# A nanobody against a root-knot nematode BTB domain

The surface we are looking at combines helices, a strand and the loops beside them, with hydrophobic side chains lying among charged ones. It belongs to a BTB domain-containing protein from the Meloidogyne incognita group, and our binder is a nanobody of 115 residues.

The target sequence, possibly one domain of the protein: MMNSMGRKYEDNEDRLRILKKSFIKMFEKETLADFVIKIDDETINTHRCVLAQNSEVFKRMLGQNMIEAKIGEIKIVDCSIDCFRAMLEFFYSGEIEINTFEKLGEDLYAIADKYEVVTLKEVCEQYMAMSIKFFAISFV

The starting nanobody: QVQLQESGGGLVQAGGSLRLSCAASGSLSSVYYWTWYRQAPGKQREWVATMTRRGALLYASSVEGRFTLSRDNAKNTVYLQMNSLKPEDTAVYYCNLYQSGVDYWGQGTQVTVSS

Co-folded model of the target and the binder:
């Protein structure tokens, strides 16, 4: 008896890939962007709903009682543009490139903790755990 | 159950500095956010700056580079250092503490910047 679940899972993976591309395109094209992040004299146009869905800090800050939500911008002074941009791209794609982990891994964990991004913290912890295991095996 | 006491307001000339303090007392369990707001006469309350439990620092663009948040955990106090003050910074400044789903407010402290 064939497992129809297997075909369902393959179709679902294709749909997930299509959804990821759509969100990445929304970020790259700034489609209906409604919020501005300012860091190091740089600006990043982004979406309130994406910020709030992924970060408890932004969920609180973009709530009904926060004035900055009306003016649409926030200045951030406590992290690098490279690190914040990598986290923001993760919100849209669900992915961090391996080269980014190699360059920014500890900083990514720190920013994910600071901005209370549980999903990115978990991804960073998994990367660090795998790197420690691989490193120990390589010391033969 | 939480009481907030602001202090450090006053009259200062443009270009001057003030440091506001907000001391918390009472049932402090899990403080998520410390926030400063300000309200000038006839205007809506304006967000100024927030420090999160985990140390994220966020500022309104209008105070960027001039205002700095800090905290003293031993005293349960946050500070707003205000430098290069402008007449436009004249307002009543309110401290807000958010914990356990509840916002707590101080009484406000007047800051007046003369030209």
């Amino acid at each position: 008896m064939m497992n129809s679940m297997g075909r369902k899972y393959e179709d679902n993976e294709d749909r997930l890939r299509i959804l990821k591309k759509s969100f990445i395109k929304m970020f790259e094209k700034e489609t209906l962007a409604d919020f501005v992040i300012k860091i190091d004299d740089e600006t990043i146009n982004t979406h309130r709903c994406v910020l709030a869905q992924n970060s408890e800090v932004f969920k609180r800050m973009l709530g009904q009682n926060m004035i900055e939500a009306k003016i649409g911008e926030i200045k951030i002074v406590d992290c690098s543009i490279d690190c914040f941009r990598a986290m923001l791209e993760f919100f849209y794609s669900g992915e961090i490139e391996i080269n980014t982990f190699e360059k920014l891994g500890e900083d990514l964990y720190a920013i994910a903790d600071k901005y209370e991004v549980v999903t990115l913290k978990e991804v960073c912890e998994q990367y660090m755990a795998m790197s420690i295991k691989f490193f120990a095996i390589s010391f033969v | 159950q939480v009481q907030l006491q602001e202090s450090g307001g006053g009259l200062v000339q443009a270009g001057g500095s003030l440091r506001l303090s907000c001391a918390a007392s009472g049932s402090l369990s899990s403080v998520y956010y410390w926030t400063w707001y300000r309200q000038a006469p006839g205007k809506q309350r304006e967000w100024v700056a927030t420090m999160t439990r985990r140390g994220a620092l966020l500022y309104a663009s209008s105070v960027e580079g001039r205002f700095t948040l800090s905290r003293d955990n031993a005293k349960n106090t946050v500070y707003l250092q205000m430098n290069s003050l402008k007449p436009e910074d004249t307002a009543v400044y309110y401290c807000n503490l958010y914990q356990s789903g509840v916002d707590y407010w101080g009484q406000g402290t007047q800051v007046t910047v003369s030209s």

Numbering runs sequentially along each chain, with no antibody scheme. Every structure and verdict here comes from computation, and no affinity is measured.

At the outset, the nanobody's CDR2 loop reaches from the target's Asp113 to Glu116 across to the strand around target Lys75. Framework Trp47 rests on target Met61 and Ile74, while CDR1 and CDR3 meet at target Arg60. Each mutant is made from the best design so far and compared with it.

## CDR2 and the rim around target Arg60

We begin with Gly55 to Gln in CDR2 and Tyr98 to Gln in CDR3, and predicted affinity decreases sharply. Gly55 only grazes target Asp78 and Lys114, whereas Tyr98 lies against target Arg60. The mutant cannot be placed reliably on the target. Losing glycine's flexibility or the aromatic ring could each be responsible.

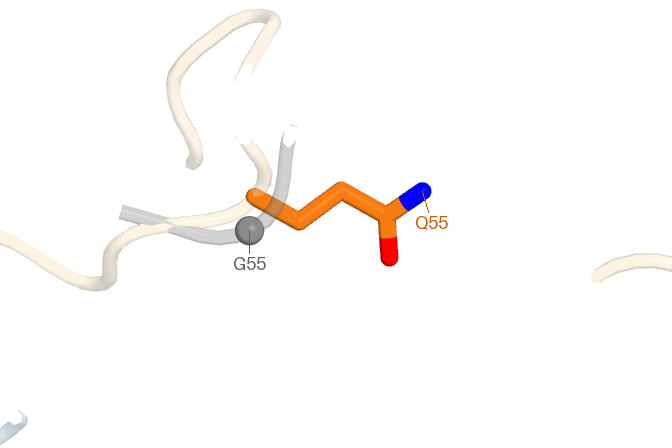
Gly55 to Gln, overlaid on the earlier pose with no target residue near enough to draw; close-ups show old side chains in gray, new ones in orange and target residues in blue. These views use one predicted model apiece and draw its polar contacts as dashes; the text follows the consensus of the predictions, so the two can differ.

Gly55 to Phe with Ala56 to Trp underperforms badly in silico. Ala56 fits against target Lys114 and Tyr115, and with two large rings in this part of CDR2, no dependable binding arrangement emerges. Crowding is a reasonable guess, though we cannot say which ring matters.

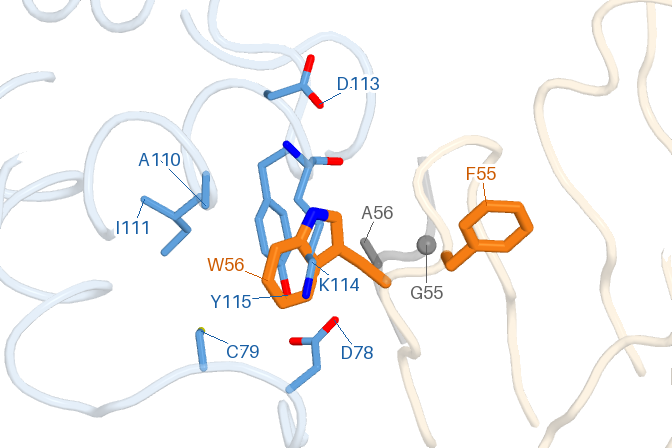
Ala56 to Trp and Gly55 to Phe, overlaid on the earlier pose near target Asp78, Asp113, Lys114 and Tyr115.

With Arg54 to Glu and Leu58 to Tyr, both in CDR2, predicted affinity decreases. Arg54 forms a salt bridge with target Asp113 and lies along Lys114 and Glu116, while Leu58 touches target Phe58 and Ile74. The mutant's position is uncertain. Glutamate would face two like charges, and tyrosine may be too large or polar for its hydrophobic surroundings.

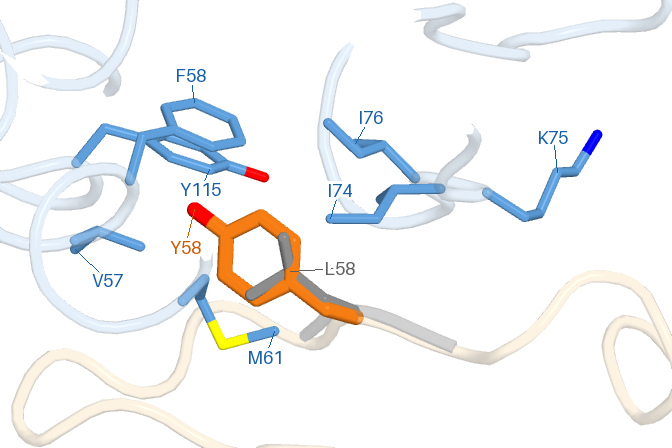
Leu58 to Tyr, overlaid on the earlier pose among target Phe58, Met61, Ile74 and Tyr115.

In CDR1, Tyr32 to Arg with Tyr33 to Glu outperforms the starting design by a wide margin in silico. Position 32 makes no lasting contact before or after. Tyr33 hydrogen-bonds to the backbone of target Glu56 and rests on Val57 and Arg60; Glu33 keeps only the Arg60 contact, but adds a salt bridge to it. Binder Leu58 also gains target Tyr115. The new charge pair is the likeliest explanation, although the replacements are not tested separately. We carry both forward.

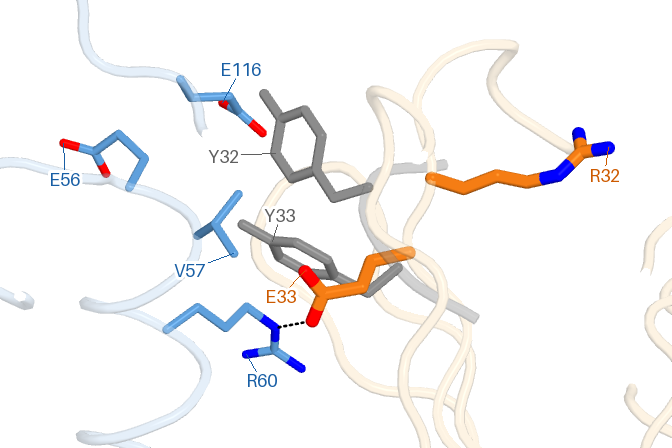
Tyr33 to Glu and Tyr32 to Arg, with target Glu56, Val57, Arg60 and Glu116.

## The target's strand and the CDR3 contacts

Pair Tyr59 to Glu in CDR2 with Asp103 to His in CDR3, and predicted affinity decreases steeply. Tyr59 makes a backbone-to-backbone hydrogen bond with target Lys75 and leans on Val77, while Asp103 forms a salt bridge with target Arg60. Histidine gives up that negative charge, but without a trustworthy model of the complex we cannot divide the blame.

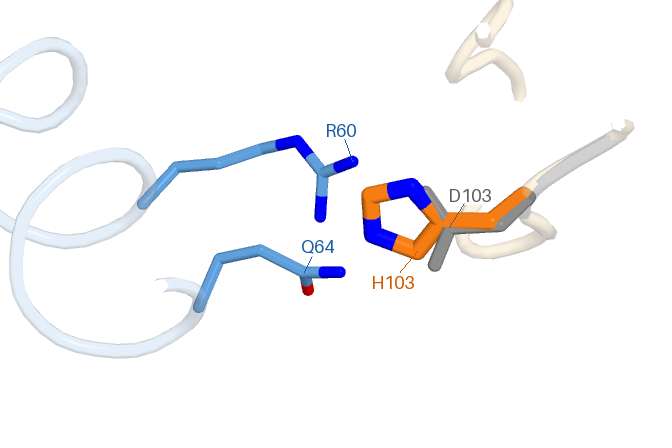
Asp103 to His, overlaid on the earlier pose beside target Arg60 and Gln64.

Asp103 to Tyr, on its own, leaves predicted affinity about the same. The salt bridge disappears, and the ring merely brushes target Arg60 and Gln64. Elsewhere, binder Tyr37 gains target Asn65 and binder Leu57 gains target Val77, while binder Arg53 comes near the like charge of target Arg60. These changes may cancel out, so the bridge appears dispensable here. We keep Asp103.

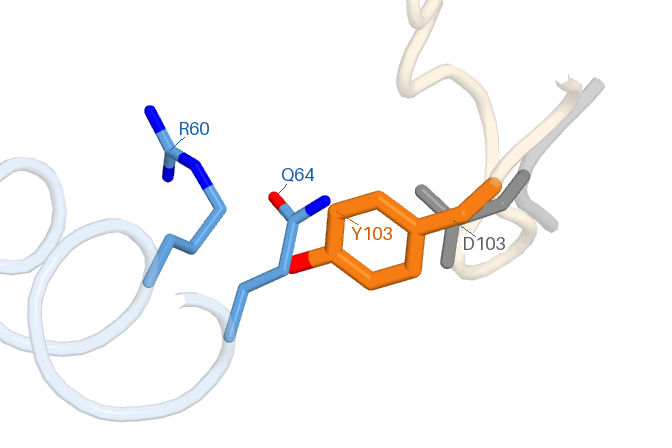
Asp103 to Tyr, with target Arg60 and Gln64.

A large decrease in predicted affinity follows Tyr59 to Phe with Tyr98 to Ile. Position 59, beside target Lys75 and Val77, loses only a hydroxyl, whereas position 98 loses the ring that lies on target Arg60. The mutant has no convincing placement. Aromatic rings pack well against arginine, which makes position 98 the stronger suspect, without proving the case.

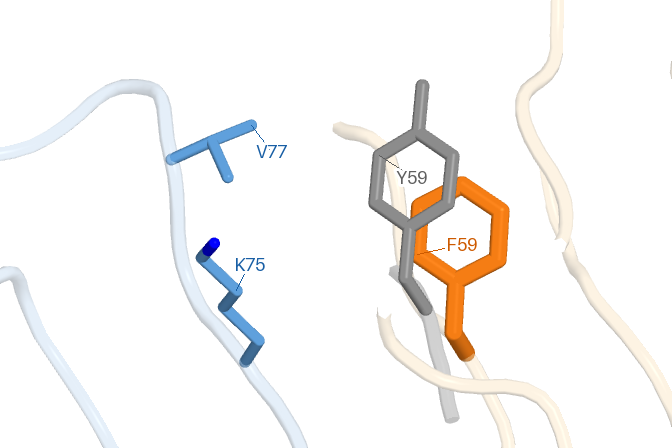
Tyr59 to Phe, with target Lys75 and Val77.

Leu58 to Ile with Tyr59 to Glu increases predicted affinity. In the best design so far, Leu58 touches target Met61, Ile76 and Tyr115; Ile58 keeps these and adds Ile74. Glu59 preserves the backbone bond to target Lys75 and the contact with Val77, and binder Leu57 now nestles against target Asp78. Better hydrophobic fit or an acid near a lysine might help. Both replacements stay, and we learn that Glu59 need not have caused the earlier loss alongside His103.

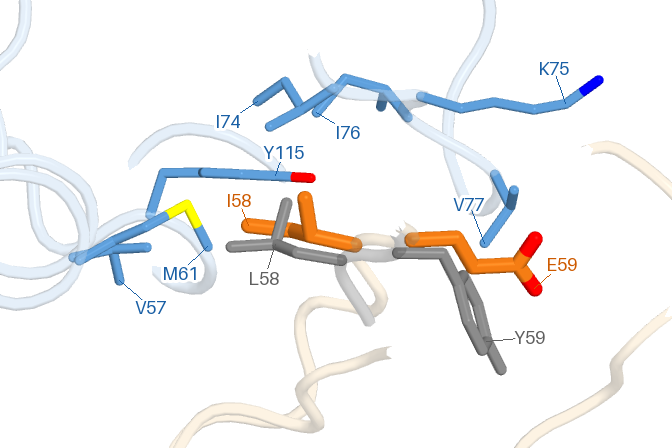
Leu58 to Ile and Tyr59 to Glu, with target Met61, Ile74, Lys75, Ile76, Val77 and Tyr115.

The reversal Glu59 to Tyr underperforms heavily in silico. Its contacts with target Lys75 and Val77 are unchanged, so they do not explain the result. The losses lie elsewhere: binder Arg45's salt bridge with target Glu68, binder Arg53's packing on target Glu116, and binder Leu57's on target Asp78. This single replacement shows that Glu59 matters when Ile58 is present, perhaps through overall charge or the way the nanobody sits.

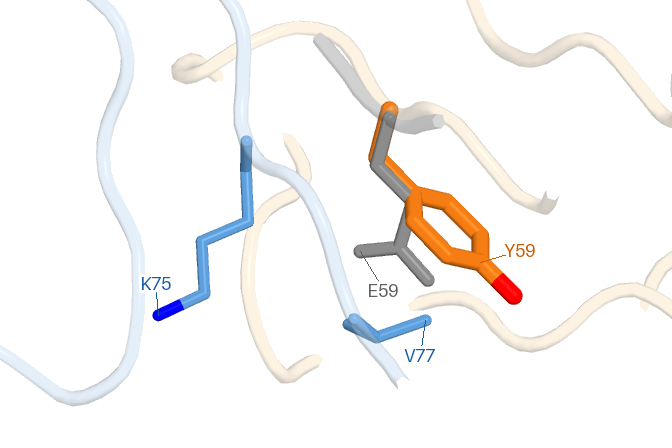
Glu59 to Tyr, with target Lys75 and Val77.

For Tyr98 to Thr alone, predicted affinity decreases greatly. The ring against target Arg60 gives way to a short, branched side chain, and the complex is no longer modelled with confidence. Together with the glutamine and isoleucine mutants, this suggests that Arg60 is best met here by a broad aromatic face.

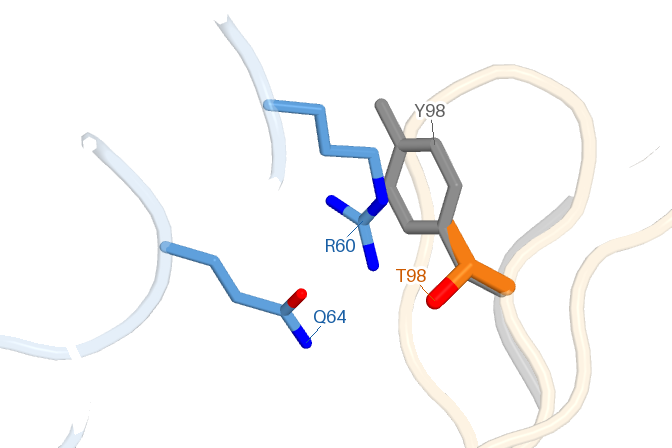
Tyr98 to Thr, overlaid on the earlier pose beside target Arg60 and Gln64.

## Around the helix bearing target Val57 and Arg60

Thr52 to Ala, in CDR2, outperforms the best design so far in silico. Both side chains touch target Val57. With alanine, framework Tyr37 and Arg45 gain contact with target Ile67, although Arg45 loses its salt bridge to target Glu68. A smaller, nonpolar group may suit the valine and let the framework settle differently. Ala52 is carried forward.

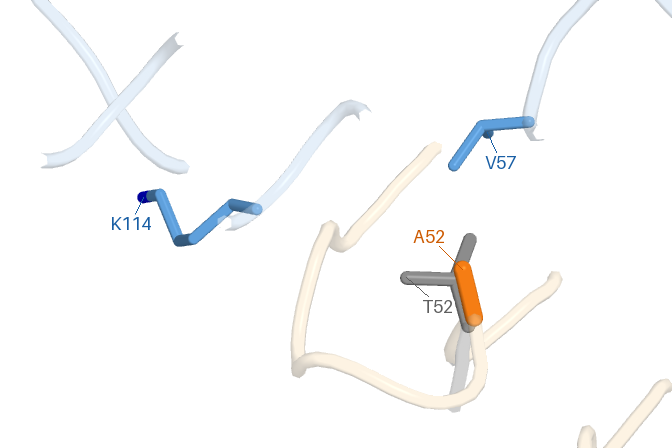
Thr52 to Ala, with target Val57 and Lys114.

When we combine Glu33 to Val with Gly55 to Leu, predicted affinity decreases drastically, and no reliable pose is found. Valine cannot keep Glu33's salt bridge with target Arg60, and leucine adds bulk where glycine just skims target Asp78 and Lys114. Either could hurt. Every mutant lacking Gly55 has fared poorly, but always with a second replacement.

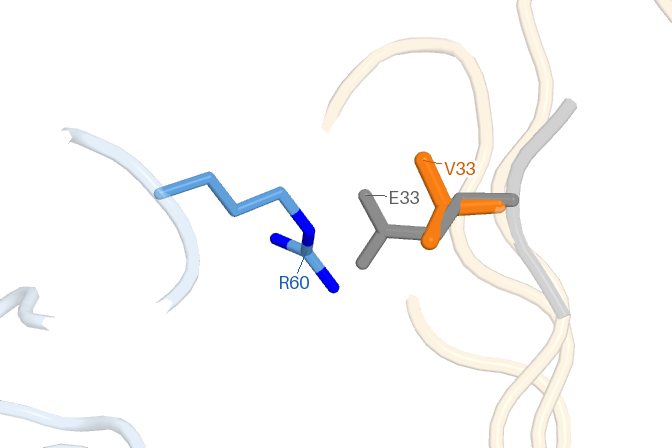
Glu33 to Val, overlaid on the earlier pose beside target Arg60.

Ala52 to Thr with Asp103 to Gln falls far behind in silico. Thr52 still touches target Val57, but Gln103 trades the Arg60 salt bridge for a glancing contact with target Gln64. Binder Glu33 stops packing on target Arg60, binder Arg53 approaches that like charge, and both framework contacts with target Ile67 vanish. Undoing Ala52 probably accounts for part of the loss; glutamine's share is unknown.

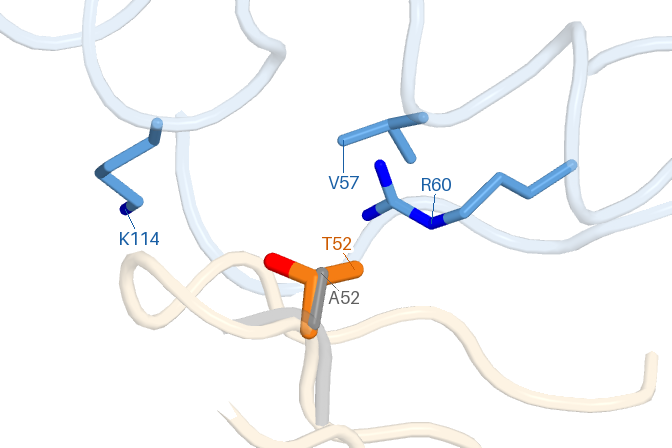
Ala52 to Thr, with target Val57, Arg60 and Lys114.

## The CDR3 tip and CDR2's flanks

Predicted affinity holds roughly steady for Ser100 to Asp with Gly101 to Ser. Neither CDR3 position has a persistent target contact in either form, which probably explains the indifference. The best design so far is unchanged.

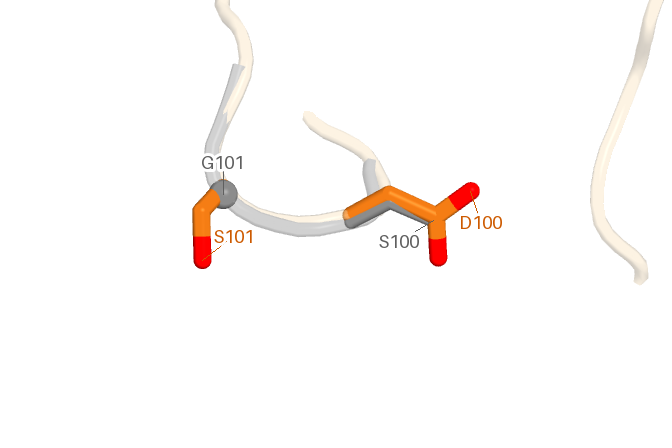
Ser100 to Asp and Gly101 to Ser, with no target residue near enough to draw.

Ala56 to Glu with Asp103 to Ile underperforms severely in silico. Alanine's methyl group sits against target Lys114 and Tyr115, and Asp103 pairs with target Arg60; the mutant's placement is unresolved. Glutamate might attract the lysine, yet it may not fit. Since tyrosine is tolerated at 103, the missing salt bridge alone is an unconvincing explanation.

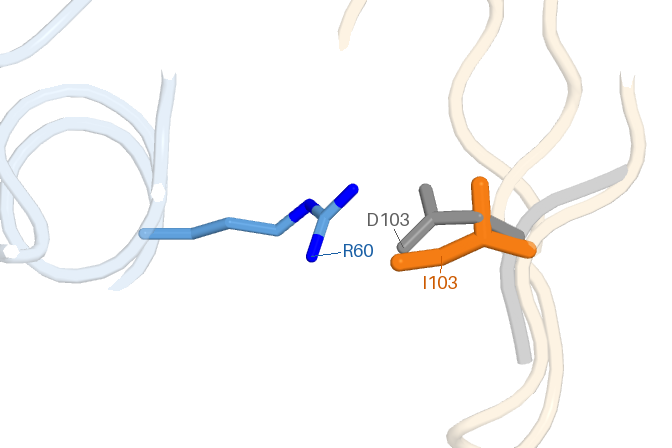
Asp103 to Ile, overlaid on the earlier pose beside target Arg60.

Arg53 to Thr with Leu57 to Pro brings a large decrease in predicted affinity. Arg53 forms a salt bridge with target Glu116, and Leu57 both touches target Asp78 and hydrogen-bonds to it through the binder's backbone. No credible pose remains. Threonine removes the charge, while proline lacks a backbone NH and stiffens the loop, so either could disrupt the fit.

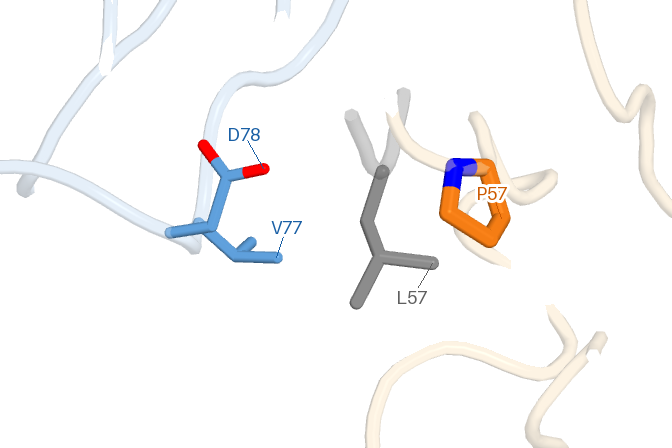
Leu57 to Pro, with target Val77 and Asp78.

## What this surface asks of a binder

The overall best design carries Tyr32 to Arg, Tyr33 to Glu, Thr52 to Ala, Leu58 to Ile and Tyr59 to Glu. It far outperforms the start in silico, and its interface is modelled with confidence.

Its sequence: QVQLQESGGGLVQAGGSLRLSCAASGSLSSVREWTWYRQAPGKQREWVATMARRGALIEASSVEGRFTLSRDNAKNTVYLQMNSLKPEDTAVYYCNLYQSGVDYWGQGTQVTVSS

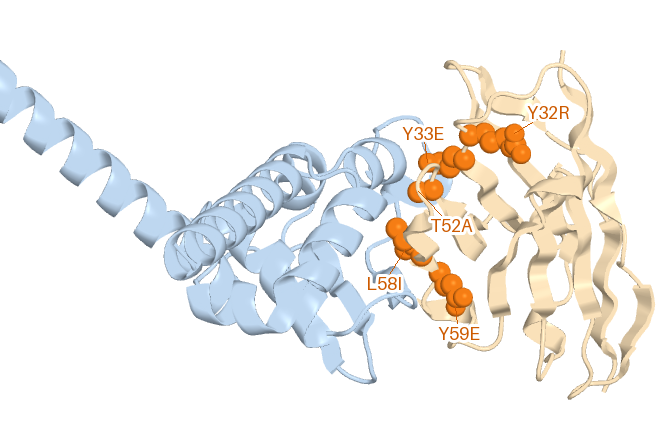
The final complex, with the target in pale blue, the binder in pale orange and side chains that differ from the start as orange spheres.

The predictions favor meeting target Arg60 with an acid at binder position 33 and an aromatic ring at 98. Asp103 adds another salt bridge, though tyrosine does about as well. On the other flank, the favored designs keep binder Arg53 and Arg54 opposite target Glu116 and Asp113.

In between, the models place binder Trp47 and Ile58 on the hydrophobic patch around target Met61 and Ile74, with framework Tyr37 and Arg45 reaching target Ile67. They prefer alanine to threonine at binder position 52 and, alongside Ile58, glutamate to tyrosine at 59. The binder's backbone at 57 and 59 hydrogen-bonds to target Asp78 and Lys75.

The clearest things to avoid are threonine in place of binder Tyr98 and a return to Tyr59 beside Ile58. On weaker evidence from paired replacements, the predictions also discourage larger side chains at binder positions 55 and 56, proline at 57, tyrosine at 58, and removing the charges that face target Asp113 and Glu116.